# A helical minibinder against a cyanobacterial phycobilisome protein

The target is a phycobilisome protein from Cyanobacteriota.

Target sequence: MQSPIDGIFDEAENRYLKPEELQDIGQYVASIADRMSAYRVLRDRELDLIQQAADQLQLEMPGVETAVLERAVKNGMLALRHCGMAMLLNDPNVVQKRLLSWLKDSIELHQAQGADATFFGLIKQQLLLSLNAQQMALLEPFLAQVETVMPAQEEEMLTVAGIF

Starting binder sequence: SSEVLKSLLKGMKILQKIIVALMESGENDEKADKLVKLMEKMVNMLKKMFKLQKKLEKEGKSPKEILEKLIEFYEEEAKQ

All structures and binding effects described here come from computation rather than measurement.

## Around the target's Leu17 and Leu22

The first mutant changes the binder's Leu9 to Tyr, Lys47 to Arg and Phe50 to Leu, and its predicted interface is far less stable than that of the starting design, our initial reference. On helix 1, Tyr9 keeps leucine's contact with target Leu17 and adds Ala12 and Ile25. On helix 2, Arg47 meets target Leu22 as lysine did, but Leu50 touches only Leu22, where phenylalanine also covered Leu17 and Pro19. Uncovering that hydrophobic patch may be costly, though the replacements cannot be judged separately.

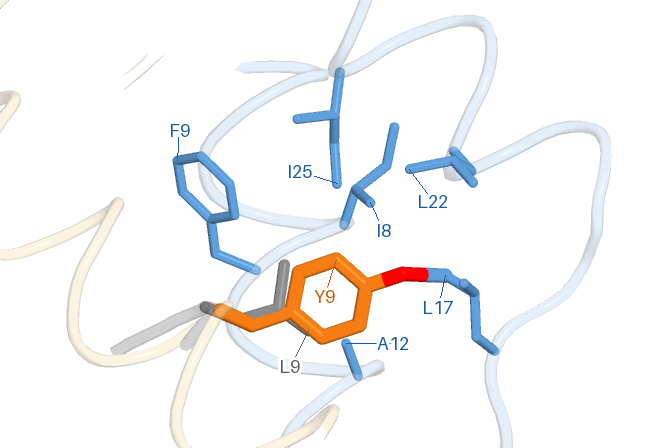
Leu9 to Tyr near target Ala12, Leu17 and Ile25, with the old side chain in gray, the new one in orange and target residues in blue. In every panel, a dashed line is a polar contact in that particular model; the text goes by what most predictions agree on, which may be fewer bonds.

Following Val43 to Tyr on binder helix 2, predicted binding is enhanced. Valine touched target Ile25 and Val29; tyrosine keeps both, extends over Gly26 and Leu22, and hydrogen-bonds to the Leu22 backbone. Glycine has no side chain, so it probably leaves room for the ring. The binder's Lys47 loses contact with Leu22, but the trade appears worthwhile, and this mutant becomes the reference.

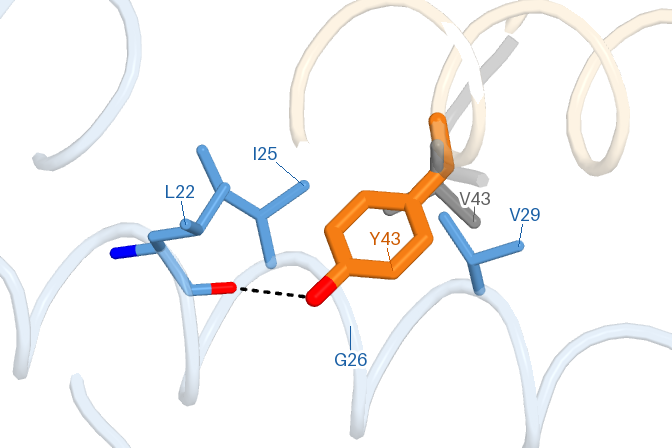
Val43 to Tyr beside target Leu22, Ile25, Gly26 and Val29.

With Ser1 to Asn at the binder's N-terminus, modelled binding holds steady. Serine only grazed target Tyr16, whereas asparagine lies against Tyr16 and Leu17 and hydrogen-bonds to the backbone of Ala12, Arg15 and Leu17. Bonds made by a mobile chain end may gain little over bonds to water. Ser1 stays.

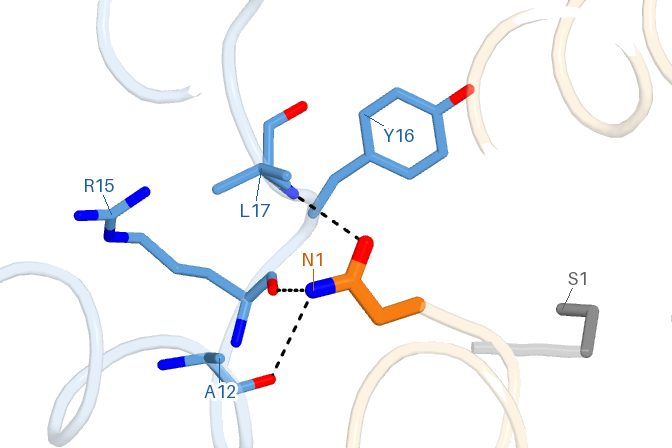
Ser1 to Asn near target Ala12, Arg15, Tyr16 and Leu17, with the old binder superimposed on the new pose.

## The target's Tyr28, Arg40 and their neighbors

With Gln16 to Leu, Met23 to Leu and Glu24 to Gln, all on helix 1, the binder is expected to bind more tightly. Leu16 gives up a hydrogen bond to target Tyr28 but still rests against Tyr28 and Leu89. Leu23 keeps methionine's contacts with target Met36, Tyr39, Arg40 and Leu88, and its backbone bond to Arg43. Gln24 stays on target Met85. The contacts do not explain the gain, although leucine may be cheaper to bury than glutamine and easier to immobilize than methionine. All three replacements enter the reference, with no way to assign the credit.

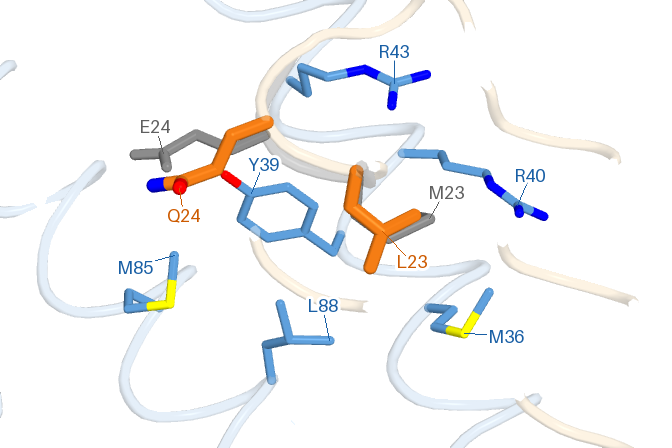
Met23 to Leu and Glu24 to Gln beside target Met36, Tyr39, Arg40, Arg43, Met85 and Leu88.

The predicted affinity conferred by Lys13 to Arg, Asp29 to Gln and Asp33 to Gln trails that of the reference. Arg13 retains lysine's contact with target Phe9 and salt bridge to Asp10, and adds a bridge to Asp6. On helix 2, however, Asp29 paired with target Arg40 and Arg43, and Asp33 with Arg40. Neutral glutamines cannot form those salt bridges, which is the likeliest source of the loss.

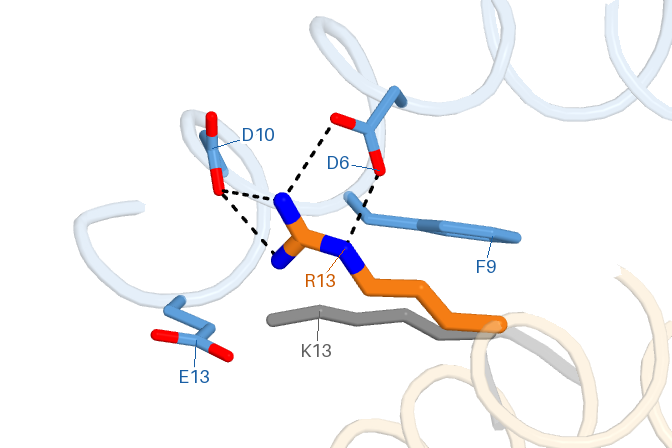
Lys13 to Arg near target Asp6, Phe9, Asp10 and Glu13.

## The target's Val29 and the Leu17 loop

After Leu8 to Ile, Met39 to Phe and Glu40 to Gln, the modelled interface is about as stable as before. Neither residue at binder position 8 has a lasting target contact. Phe39 adds target Tyr28 and Ile32 to methionine's contact with Val29, and Gln40 touches Val29 as glutamate did. The wider footprint brings no evident benefit, and the reference stands.

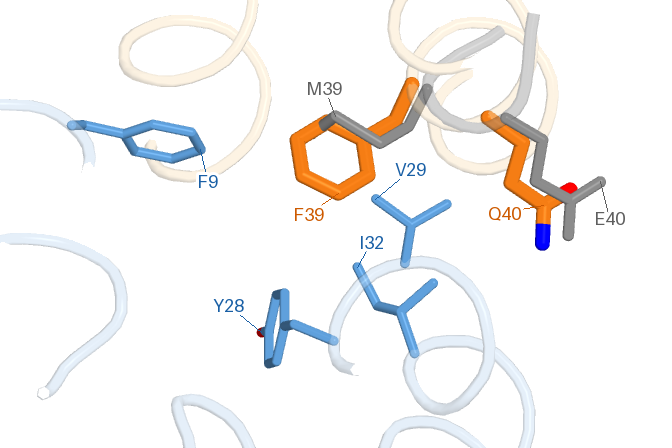
Met39 to Phe and Glu40 to Gln near target Phe9, Tyr28, Val29 and Ile32.

Following Met12 to His, Glu40 to Asp and Phe50 to Tyr, predicted binding is sharply reduced. Met12, on binder helix 1, lay against target Phe9; the more polar histidine leaves that ring and merely brushes Val29. The shortened Asp40 also scarcely reaches Val29. Tyr50 keeps target Leu17, Pro19 and Leu22 and loses only Lys18, so suspicion falls mainly on the other two replacements.

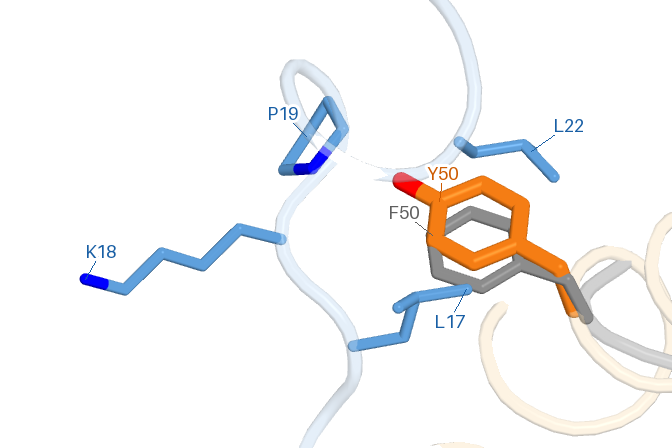
Phe50 to Tyr beside target Leu17, Lys18, Pro19 and Leu22.

With Phe50 to Tyr, Lys54 to Arg and Glu57 to Gln along helix 2, computed binding is essentially unchanged. Tyr50 again holds the hydrophobic patch, now with a hydrogen bond to the backbone of target Leu17. Binder position 54 is marginal either way, and Gln57 loses glutamate's hydrogen bond to target Tyr16. Tyrosine thus seems tolerable at 50, which points further toward His12 or Asp40 in the previous mutant. Nothing is carried forward.

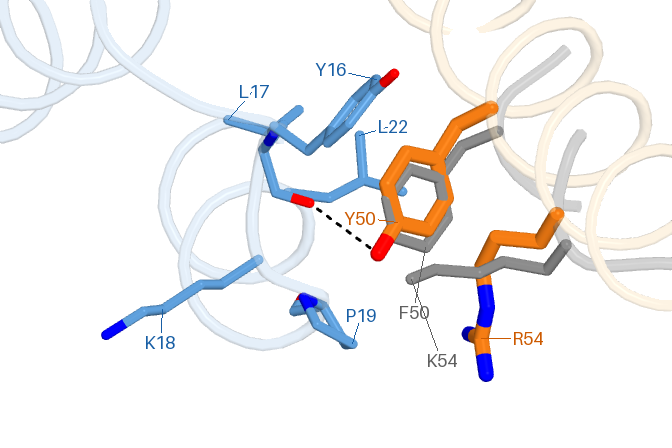
Phe50 to Tyr and Lys54 to Arg along target Tyr16, Leu17, Lys18, Pro19 and Leu22.

With Met39 to Phe alone, the binder is expected to bind about as tightly as the reference. The ring again extends from target Val29 to Tyr28 and Ile32. Either hydrophobic side chain apparently serves here, and Met39 is retained.

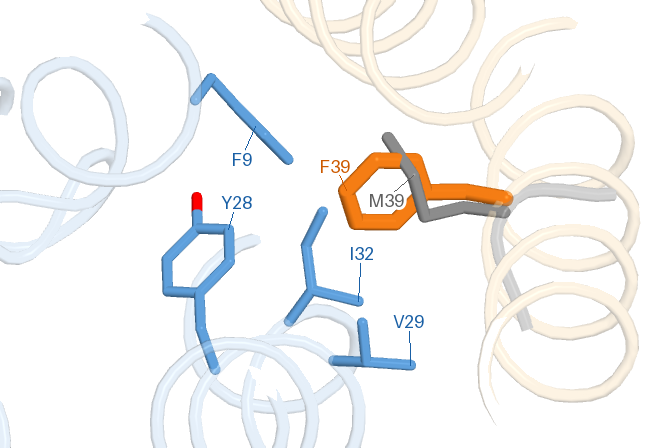
Met39 to Phe near target Phe9, Tyr28, Val29 and Ile32.

## From the target's Met85 to its N-terminal helix

The predicted affinity with Val20 to Asp, Gln24 to Arg and Leu46 to Arg falls far below that of the reference. The binder's Val20 and Gln24 rested on target Met85, and its Leu46 on target Leu17 and Leu22. The mutant cannot be placed reliably, so its contacts are unknown. Putting charges against two separate nonpolar patches probably costs too much in lost hydration.

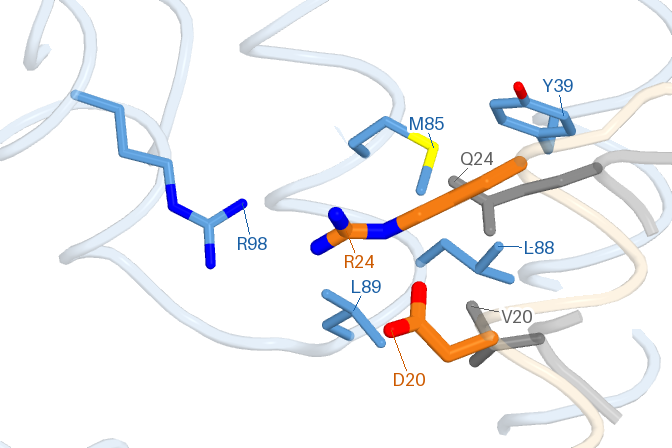
Gln24 to Arg and Val20 to Asp, shown with target Tyr39, Met85, Leu88, Leu89 and Arg98.

When Ser1 to Asn is tried on the current reference, the interface is plausibly as stable as before. Here serine already hydrogen-bonds to the backbone of target Arg15 and Leu17. Asparagine adds a bond to Ala12 and contacts with Tyr16 and Leu17, while the binder's Leu46 loses touch with Leu17. Serine again stays.

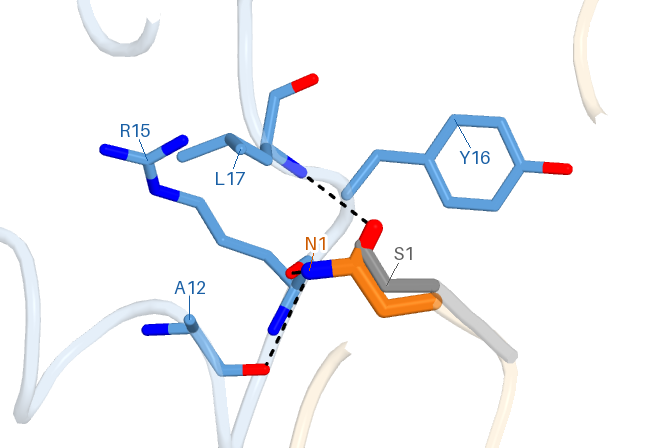
Ser1 to Asn beside target Ala12, Arg15, Tyr16 and Leu17.

Following Val36 to Ala on helix 2, modelled binding is practically unaltered. Valine touched target Ile32 and Met36; alanine keeps only Met36, which the binder's Ile19 now also reaches. That may compensate for the lost bulk, but the reference keeps Val36.

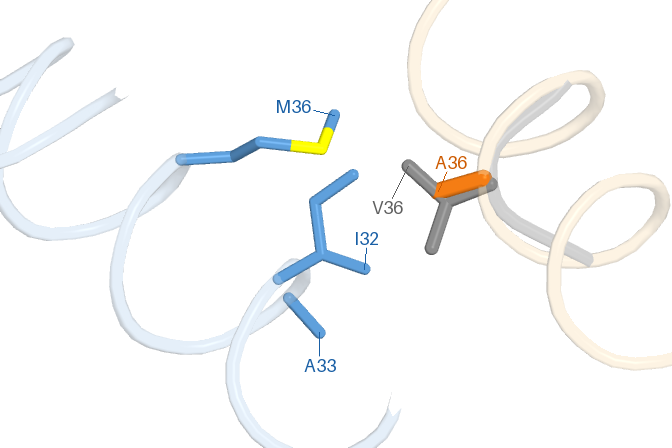
Val36 to Ala near target Ile32, Ala33 and Met36.

With Lys13 to Met, Gln24 to Phe and Gln53 to Arg, predicted binding weakens. Met13 still meets target Phe9 but cannot pair with Asp10. Arg53, on helix 2, remains against target Tyr16 without glutamine's hydrogen bond. Phe24 adds target Tyr39 to the Met85 contact, yet the lost polar interactions may outweigh this.

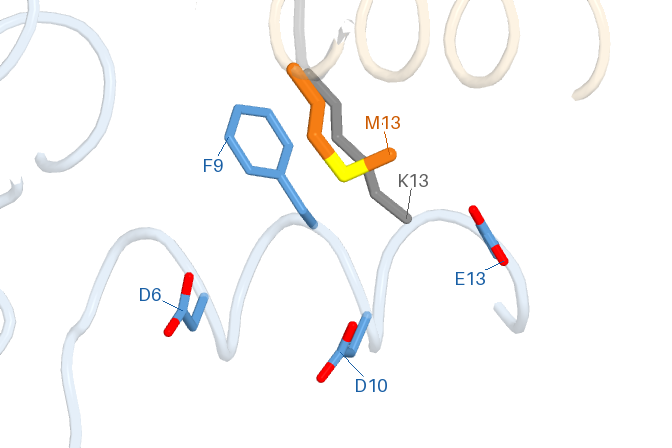
Lys13 to Met near target Asp6, Phe9, Asp10 and Glu13.

With Glu40 to Gln alone, the binder is expected to bind just as tightly, and the reference stands. Both side chains lean on target Val29, suggesting that the charge matters little. Length might matter more, though aspartate was never tested alone.

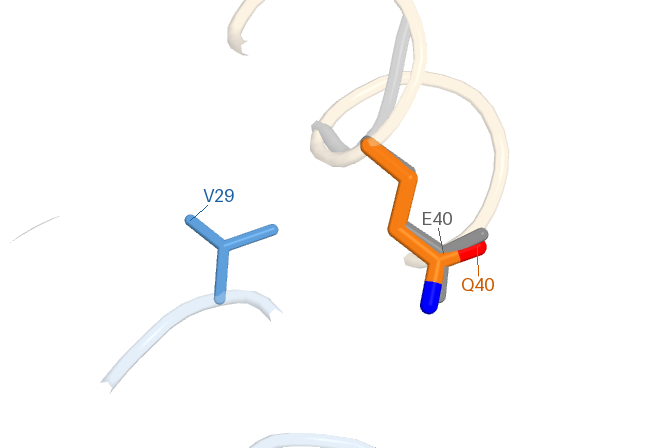
Glu40 to Gln beside target Val29.

The computed affinity conferred by Leu16 to Arg, Leu46 to Thr and Phe50 to Asp is lower than the reference's. Arg16 keeps target Tyr28 and Leu89, hydrogen-bonds to both, touches Ile5 and forms a salt bridge with Asp6. But Thr46 leaves target Leu17 and hardly reaches Leu22, while Asp50 trades Leu17, Lys18 and Pro19 for a hydrogen bond to Tyr16. The new polar contacts probably cannot repay the lost hydrophobic burial.

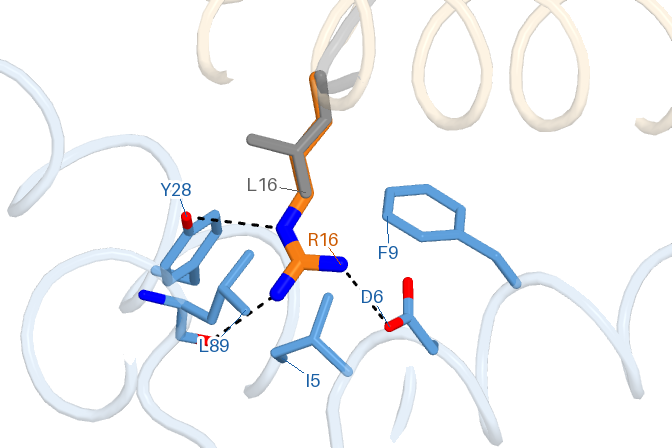
Leu16 to Arg among target Ile5, Asp6, Phe9, Tyr28 and Leu89.

## The whole interface

The best design carries Gln16 to Leu, Met23 to Leu, Glu24 to Gln and Val43 to Tyr. Its interface is confidently modelled, and it is predicted to bind better than the starting design.

Final binder sequence: SSEVLKSLLKGMKILLKIIVALLQSGENDEKADKLVKLMEKMYNMLKKMFKLQKKLEKEGKSPKEILEKLIEFYEEEAKQ

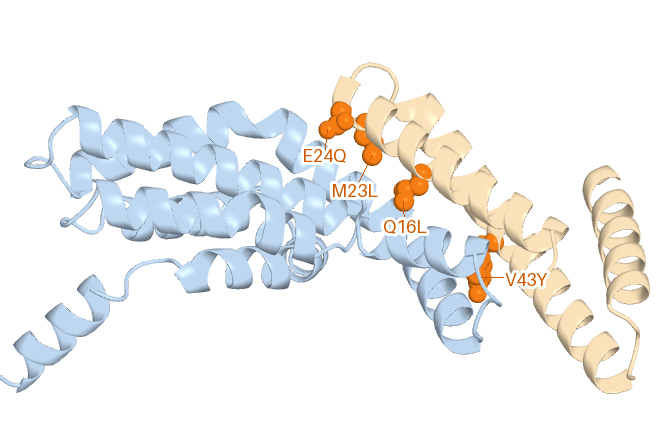
The final complex, with the target in pale blue, the binder in pale orange and side chains that differ from the start as orange spheres.

The predictions favor a hydrophobic binder face with complementary charges at its edges. The clearest preference is tyrosine at binder position 43, lying over target Gly26 and bonding to the Leu22 backbone. Evidence elsewhere comes mostly from combined replacements. It favors Leu46 and an aromatic residue at 50 over the target's Leu17, Pro19 and Leu22, and Met12 against target Phe9. The binder's Leu16, Val20, Leu23 and neutral Gln24 suit the target surface around Tyr28, Met36, Met85 and Leu89.

At the edges, the models favor acids at binder positions 29 and 33 facing target Arg40 and Arg43, and possibly a positive charge at 13 facing Asp10 and Gln53 bonding to Tyr16. Binder positions 1, 36, 39 and 40 tolerate some variation. The changes to avoid are charged or small polar residues at 20, 46 and 50, loss of the ring at 50, and neutralizing the acidic pair, since the new contacts in such mutants never bring a predicted gain.